Tuning a helical minibinder against a glutamine amidotransferase

The starting design was a 93-residue helical minibinder that rested its third and fifth helices against a type 1 glutamine amidotransferase from Hyphomicrobium. All structures and binding outcomes here came from prediction, and none was measured in an assay.

Target: MAPFHAARMLSPSSDIISRTERGIIVSVNRRELNILAVMPGGMQGIEETGCIGEVVEKRGAKLHWVYKSRDDLLPKSHDAFDGLIVFGGEIGVHEEKFADYFRELTGLVRSFHAAGKPILGSCLGSQTIAHAFGGQARPQGFFEFGFSDLDLEPAAENDPLLAGTPATISLFEMHYDTMTLPKDAVRLMRGREVENQAFRVGQKTYAFQCHFEATKDIVEFWVARGLRGGGSGFTDAELDAMMAKVASEFDKLGSGQRAFGEKVVNRWMDLFKDRT

Starting binder: SEEDLRSIRFRRMPAPALAQFFRRLGHDDSEDGRRLRRFIRHYLRMVAPGATLADLGNPDSPAFQRLRAFLIRALENHPDSPAMRALFRLAFR

Co-folded model of the target and the binder:
């Protein structure tokens, strides 16, 4: 008989409990953080999350993946989890054919927020968070692809996540949609072409339109999945040129983005310290 | 379909007429003009770094030729996008 999985090598049983969510048994360590990771477009789990997934795991938290691409069901409640991350994807919050999915996902976002649990959104995830609290996701009228200079708002100067960040920082963007901010949101970063780039709702819900988690390899994967093969309006030659430019930008700007992302995600993880 | 007809009409525009359209677009302060200029600037940033809207006034420039081909494809693939609606309204009003 094959040995049981590595869970038998975990700490004493008093620190491990089982939770059921939509018929799925989730074994959690009571001292270990359990973070729900929603992938509206993602397929690769940790491999597709760059510094976000890497830092979360280095901080000792467990990521629980829910993939739209596999038709995974969203949990009905936040009860089994300590926090929520919503990643990007090639679908739009405003698209009628995904309305049921985003109604359920925004409901879940609101439930985590009401429970005081930290939330982080990236790209589509940021638009989802805006929508959950009364903002609107909408087509912006062009494709933003590559590193863009983003400016910190005055509110970011003393923000727990962004304090000490330079007034302008270049971060990677890949999106067709933008959002309006909820009434109670605090804008933290402004773009020069796309105004709403980062915001906070309450104390623990953070949203970034940019992809500060992205690496050159992740972007290559996203271009192959989302833009190659027709339908995007770009030829392969154009996509090759776009990728060559972005590769050069990563060579110049990627380490600064990585340092920013590690700082932000570590500080986001610090928000969990007050849940005892 | 009506969307296919938009692409066909745009494809049939002579290059000098399209170059003149781009020159006028540089000074078009309408909402459609601003929207379309932003769309084009982002395109040029992605695939033709260093090219400007001014280069589009020359039908022999590589930027003009690339943008024309791209706009034909964009009208075929995304005819109802805000930028493509603006393009059609401005070019064929």
């Amino acid at each position: 008989m094959a040995p049981f999985h590595a869970a038998r090598m975990l700490s004493p049983s008093s620190d491990i409990i089982s939770r059921t969510e939509r018929g799925i048994i989730v074994s959690v360590n009571r001292r270990e953080l359990n973070i729900l990771a929603v992938m509206p477009g993602g397929m690769q789990g940790i491999e597709e999350t760059g510094c976000i997934g890497e830092v979360v795991e280095k901080r000792g938290a467990k990521l629980h993946w829910v993939y739209k691409s596999r038709d995974d069901l969203l949990p009905k409640s936040h009860d089994a989890f300590d926090g929520l991350i919503v990643f990007g994807g090639e679908i739009g919050v405003h698209e009628e054919k995904f309305a049921d999915y985003f109604r359920e996902l925004t409901g879940l976002v609101r439930s985590f927020h009401a429970a005081g649990k930290p939330i982080l959104g990236s790209c589509l995830g940021s638009q989802t968070i805006a929508h959950a609290f009364g903002g609107q996701a909408r087509p912006q009228g062009f494709f933003e692809f590559g590193f863009s200079d983003l400016d910190l708002e005055p509110a970011a100067e003393n923000d727990p996540l962004l304090a000490g960040t330079p007034a302008t920082i270049s971060l990677f963007e890949m999106h067709y949609d933008t959002m309006t901010l909820p009434k109670d949101a605090v804008r933290l970063m402004r773009g020069r072409e796309v105004e709403n780039q980062a915001f906070r709702v309450g104390q623990k819900t953070y949203a970034f339109q940019c992809h500060f988690e992205a690496t050159k390899d992740i972007v290559e994967f996203w271009v192959a999945r989302g833009l190659r093969g027709g339908g995007s309006g770009f030829t392969d030659a154009e996509l090759d040129a776009m990728m060559a430019k972005v590769a050069s930008e990563f060579d110049k700007l990627g380490s600064g983005q990585r340092a920013f992302g590690e700082k932000v995600v570590n500080r986001w993880m610090d928000l969990f310290k007050d849940r005892t | 379909s009506e969307e296919d007809l938009r692409s066909i009409r745009f494809r049939r525009m002579p290059a000098p007429a399209l170059a003149q359209f781009f020159r006028r677009l540089g000074h078009d302060d309408s909402e459609d003009g601003r929207r379309l200029r932003r769309f084009i600037r982002h395109y040029l940033r992605m695939v033709a770094p260093g090219a400007t809207l001014a280069d589009l006034g020359n039908p022999d420039s590589p930027a003009f030729q690339r943008l024309r081909a791209f706009l034909i494809r964009a009208l075929e693939n995304h005819p109802d996008s805000p930028a493509m609606r603006a393009l059609f309204r401005l070019a064929f009003r």

Binder helix 3 lay across the target's Phe142, Phe143 and Phe145 and reached its Glu193, Glu238 and Met242. Helix 5 met the target's glycine-rich loop around Gly233. Each step made substitutions in the parent sequence, meaning the best binder up to that point.

The first step was Phe70Ile+Ala83Ser. Phe70 had packed against target Gly233 and Phe234, while Ala83 grazed target Gly141. Computationally, this binder fared far worse than the parent sequence. It had no reliable pose. Losing the aromatic ring may have hurt, but the two substitutions could not be separated.

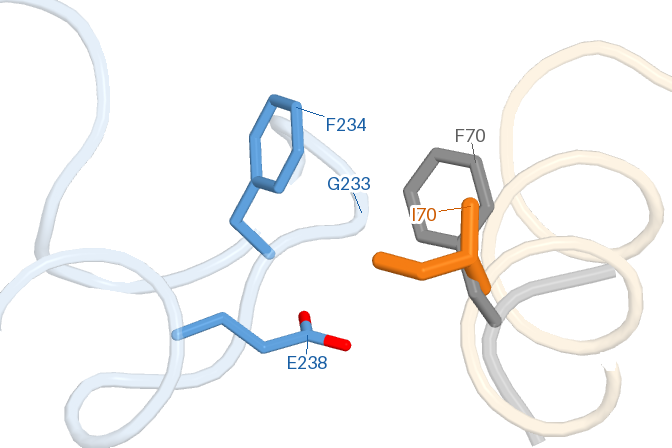
Phe70Ile laid onto the parent's pose by target Gly233, Phe234 and Glu238, with the old side chain gray, the new one orange and target residues blue. The close-ups each come from a single predicted structure, whose polar contacts are dashed; some don't hold up in repeat predictions, and the text doesn't count them.

Met46Phe replaced a side chain nestled among target Phe143, Phe145, Phe234 and Met242. If tested, it should come out behind the parent sequence. The ring kept only Phe145 and Met242, suggesting that flexible methionine fitted this hydrophobic pocket better.

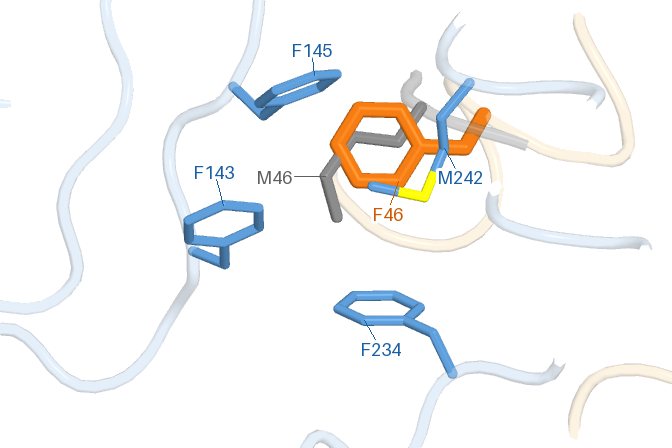
Met46Phe with target Phe143, Phe145, Phe234 and Met242.

Tyr43Thr+Arg73Tyr changed two partners of target Glu238. Tyr43 had hydrogen-bonded to it, while Arg73 formed a salt bridge with it, bonded to the target's Gly233 backbone and touched its Thr235. The pair severely impaired predicted binding. No dependable pose emerged, perhaps because the carboxylate lost both partners at once.

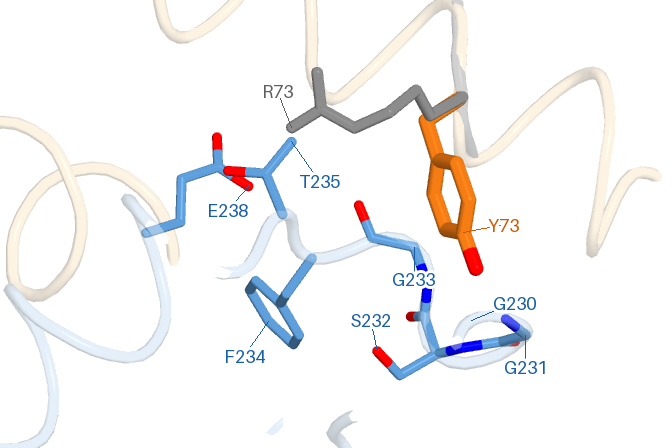
Arg73Tyr laid onto the parent's pose beside target residues Gly230 to Thr235 and Glu238.

Pro49Thr altered a loop residue that leaned on target Lys245. In the model, this binder bound comparably to the parent sequence, which was retained. Threonine made no lasting contact, so the proline's contact probably mattered little.

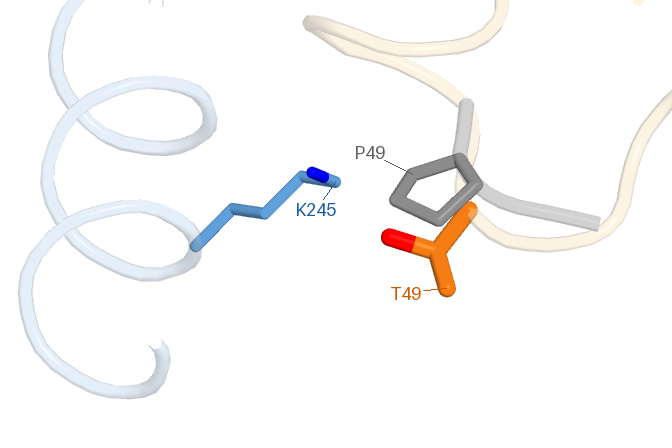
Pro49Thr near target Lys245.

Arg38Met swapped out an arginine lying against target Phe142. The prediction put it ahead, and it became the parent sequence. Methionine packed against both Phe142 and Glu193 of the target. An uncharged, flexible chain plausibly made a better cover for the aromatic ring.

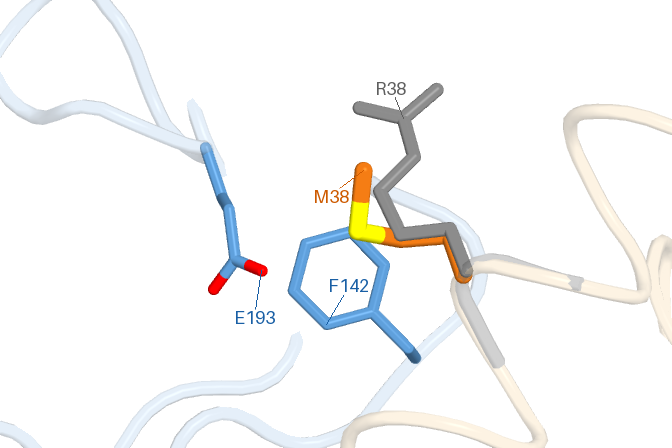
Arg38Met with target Phe142 and Glu193.

Asn77Leu changed a helix 5 residue that just brushed target Gly233. It improved predicted binding and was carried forward. Leucine lightly touched the target loop from Gly230 to Gly233, while binder Tyr43 gained packing against target Phe234 and Arg73 lost target Thr235. Glycines leave backbone exposed, which leucine may have helped to cover.

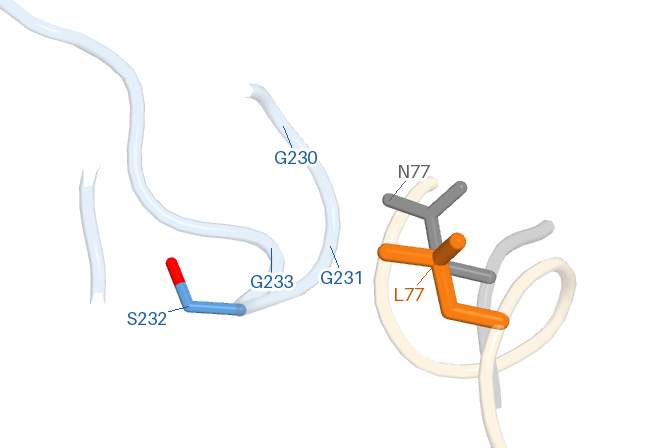
Asn77Leu along target Gly230 to Gly233.

Phe92Tyr added a hydroxyl near the binder's C-terminus, where phenylalanine had no stable target contact. Computed binding was comparable, and the parent sequence stayed. Tyrosine did not engage the target either, which likely explained the indifference.

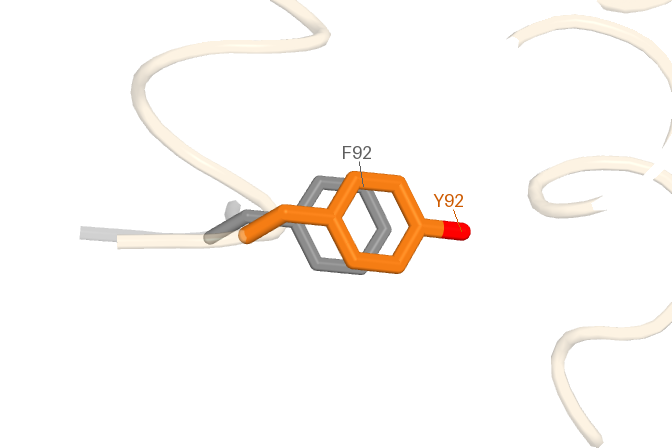
Phe92Tyr, with no target residue close enough to draw.

Met38Phe+Phe39Tyr altered two residues resting on target Phe142, with Met38 also touching target Glu193. In a test, this pair would be expected to fall far behind the parent sequence. The model could not settle on a pose. Crowding from the new ring or a poorly placed hydroxyl could each have been responsible.

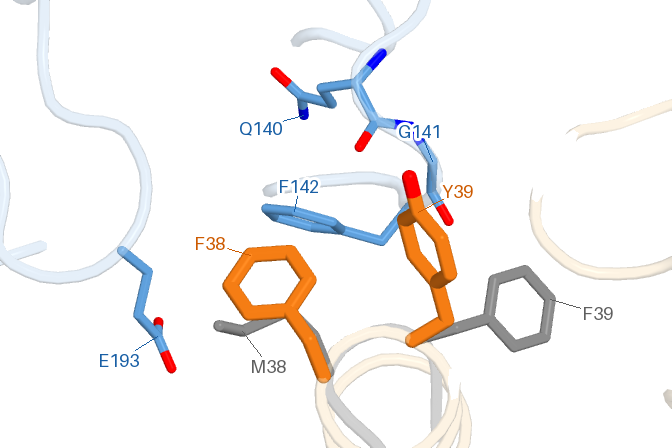
Met38Phe+Phe39Tyr laid onto the parent's pose by target Gln140, Gly141, Phe142 and Glu193.

Next came Tyr43His+Leu77Ser. Tyr43 had packed on target Phe234 and bonded to Glu238, and Leu77 had skimmed the target's glycine-rich loop. The pair sharply weakened predicted binding and left the pose uncertain. Both replacements were smaller and more polar, so either might have uncovered target surface.

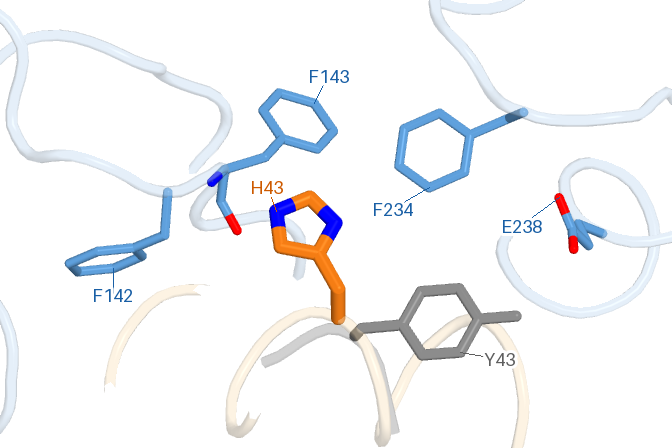
Tyr43His with target Phe142, Phe143, Phe234 and Glu238.

Met46Ala shortened the residue sitting among target Phe143, Phe145, Phe234 and Met242. Computationally, it bound less well than the parent sequence. Alanine reached only Met242, although binder Val47 picked up Phe234. Together with Met46Phe, this suggested that the pocket needed both length and flexibility.

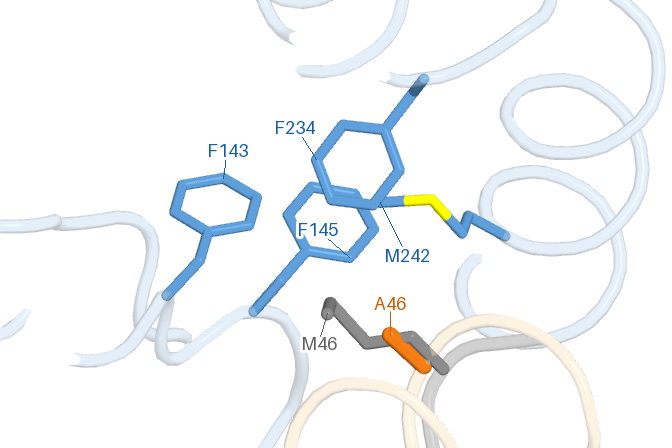
Met46Ala with target Phe143, Phe145, Phe234 and Met242.

His78Tyr replaced a loop histidine hydrogen-bonded to the backbone of target Gly231. It should test level with the parent sequence, and it was not kept. Tyrosine bonded to the backbone of target Ser232 instead, apparently an even trade.

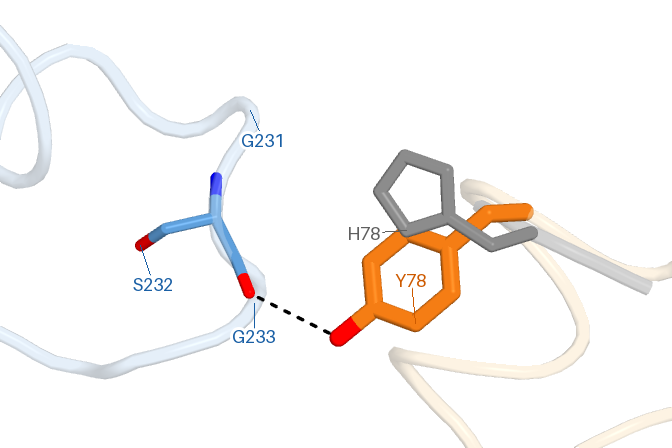
His78Tyr beside target Gly231, Ser232 and Gly233.

Ala74Met lengthened a helix 5 residue that had no persistent target contact. It strengthened predicted binding and joined the parent sequence. Methionine grazed target Ser232 and Gly233, while binder Pro49 lost target Lys245. Extra cover for the loop may have helped, though such light contacts were only a partial explanation.

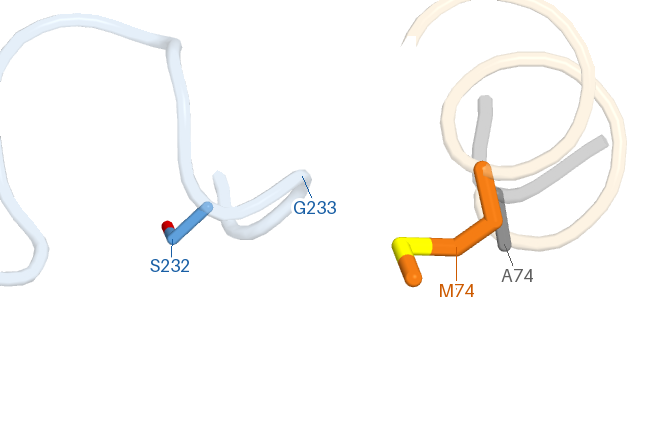
Ala74Met near target Ser232 and Gly233.

Leu77Phe+His78Tyr changed the leucine skimming target Gly230 to Gly233 and the histidine bonded to Gly231. In the model, this binder compared unfavorably with the parent sequence. Phe77 packed on the loop and Tyr78 bonded to its backbone at Gly231 and Ser232, but binder Tyr43 lost target Phe234 and Phe70 lost target Gly233. The added bulk may have displaced these contacts. His78Tyr alone had been neutral in an earlier parent, pointing tentatively to Phe77 or the combination.

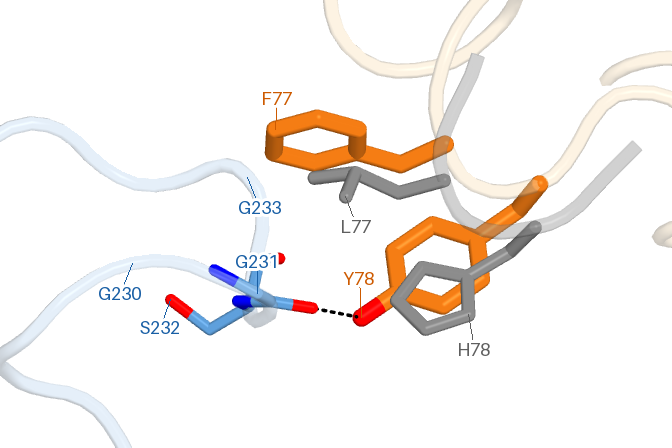
Leu77Phe+His78Tyr along target Gly230 to Gly233.

His42Ala trimmed a residue that packed against target Phe142 and Glu193 and hydrogen-bonded to the latter. If tested, it should trail the parent sequence. Alanine kept only Phe142, so losing the grip on the glutamate was the likely cost.

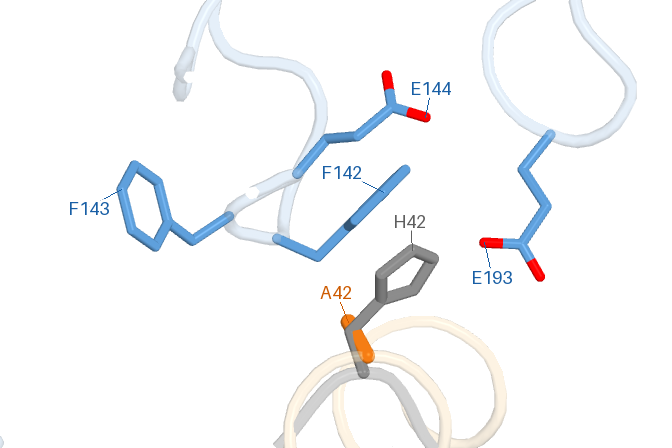
His42Ala with target Phe142, Phe143, Glu144 and Glu193.

Tyr43Asp replaced the ring that packed on target Phe234 and Glu238 and bonded to that glutamate. It greatly impaired predicted binding, leaving no trustworthy pose. Aspartate presumably forfeited the packing and set one negative charge beside another. Threonine and histidine, each tried with a second substitution, also lacked tyrosine's reach.

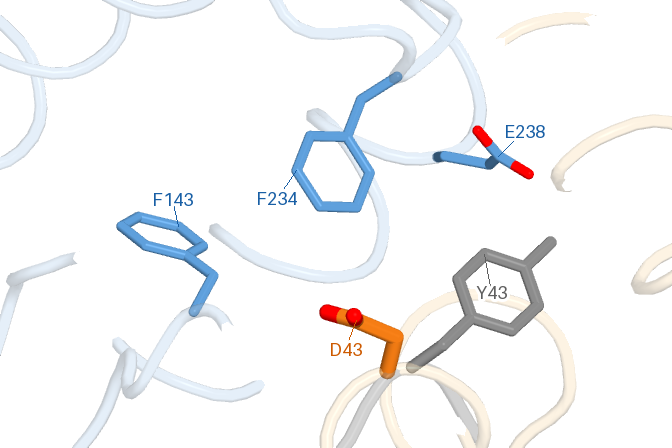
Tyr43Asp laid onto the parent's pose by target Phe143, Phe234 and Glu238.

Arg35Leu+Ser81Asn changed two residues that had no consistent target contact. Computationally, this binder compared favorably with the parent sequence and replaced it. Leu35 brushed target Gln140, Gly141 and Phe142. Asn81 packed against Gly141 and hydrogen-bonded to its backbone, and binder Ala83 now packed there too. Either substitution, or both, could have helped secure this edge of the site.

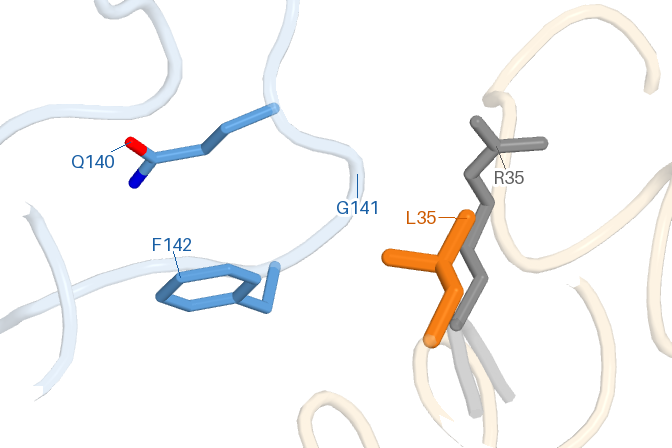
Arg35Leu beside target Gln140, Gly141 and Phe142.

Ala17Glu put a charge on helix 2, where alanine had no regular contact with the target. It should come out level with the parent sequence, which was left unchanged. Glutamate also stayed clear of the interface, probably explaining the lack of effect.

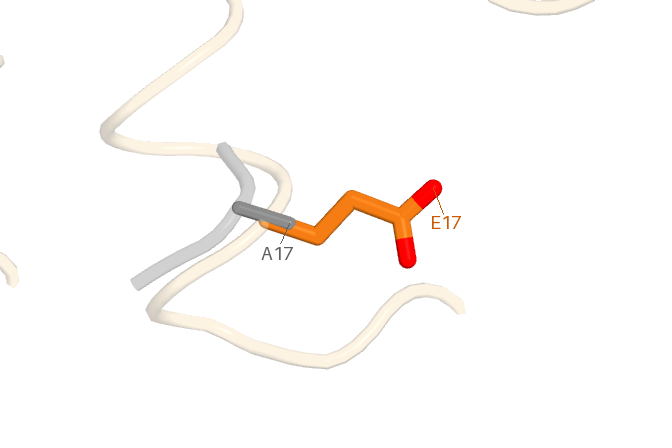
Ala17Glu, with no target residue near enough to show.

The best design overall carried Arg35Leu+Arg38Met+Ala74Met+Asn77Leu+Ser81Asn. It was predicted to bind far better than the starting design, with a confidently modelled interface.

Final binder: SEEDLRSIRFRRMPAPALAQFFRRLGHDDSEDGRLLRMFIRHYLRMVAPGATLADLGNPDSPAFQRLRAFLIRMLELHPDNPAMRALFRLAFR

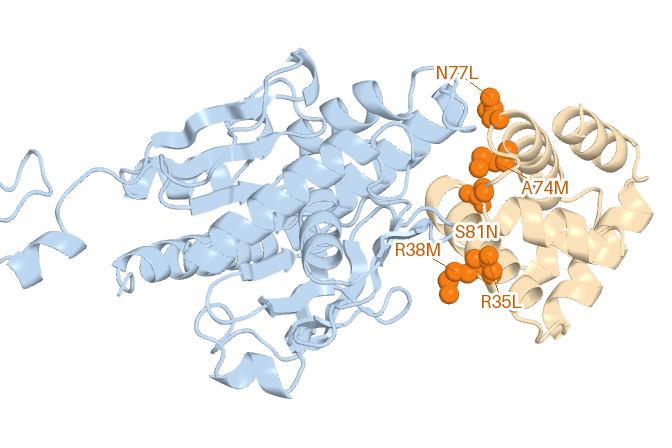
The final complex, with the target pale blue, the binder pale orange and side chains that differ from the start as orange spheres.

The predictions favored a core of three binder residues: flexible Met46 in the target's phenylalanine-lined pocket, Tyr43 against target Phe234 and Glu238, and His42 hydrogen-bonding to target Glu193. Binder Phe39, Phe70 and Arg73 also sat in the interface, though they were only ever changed alongside another residue.

Around that core, the predictions favored nonpolar, nonaromatic side chains: Met38 over target Phe142, and Met74 and Leu77 along the target's glycine-rich loop. Leu35 and the hydrogen-bond donor Asn81 were favored as a pair near target Gly141, while binder positions 17, 49, 78 and 92 tolerated the single substitutions tried. The changes to avoid, by the same predictions, were shrinking binder position 42 or 46, forcing a rigid ring into 46, placing an acid at 43 beside target Glu238, and putting larger aromatic side chains at both 38 and 39 or both 77 and 78.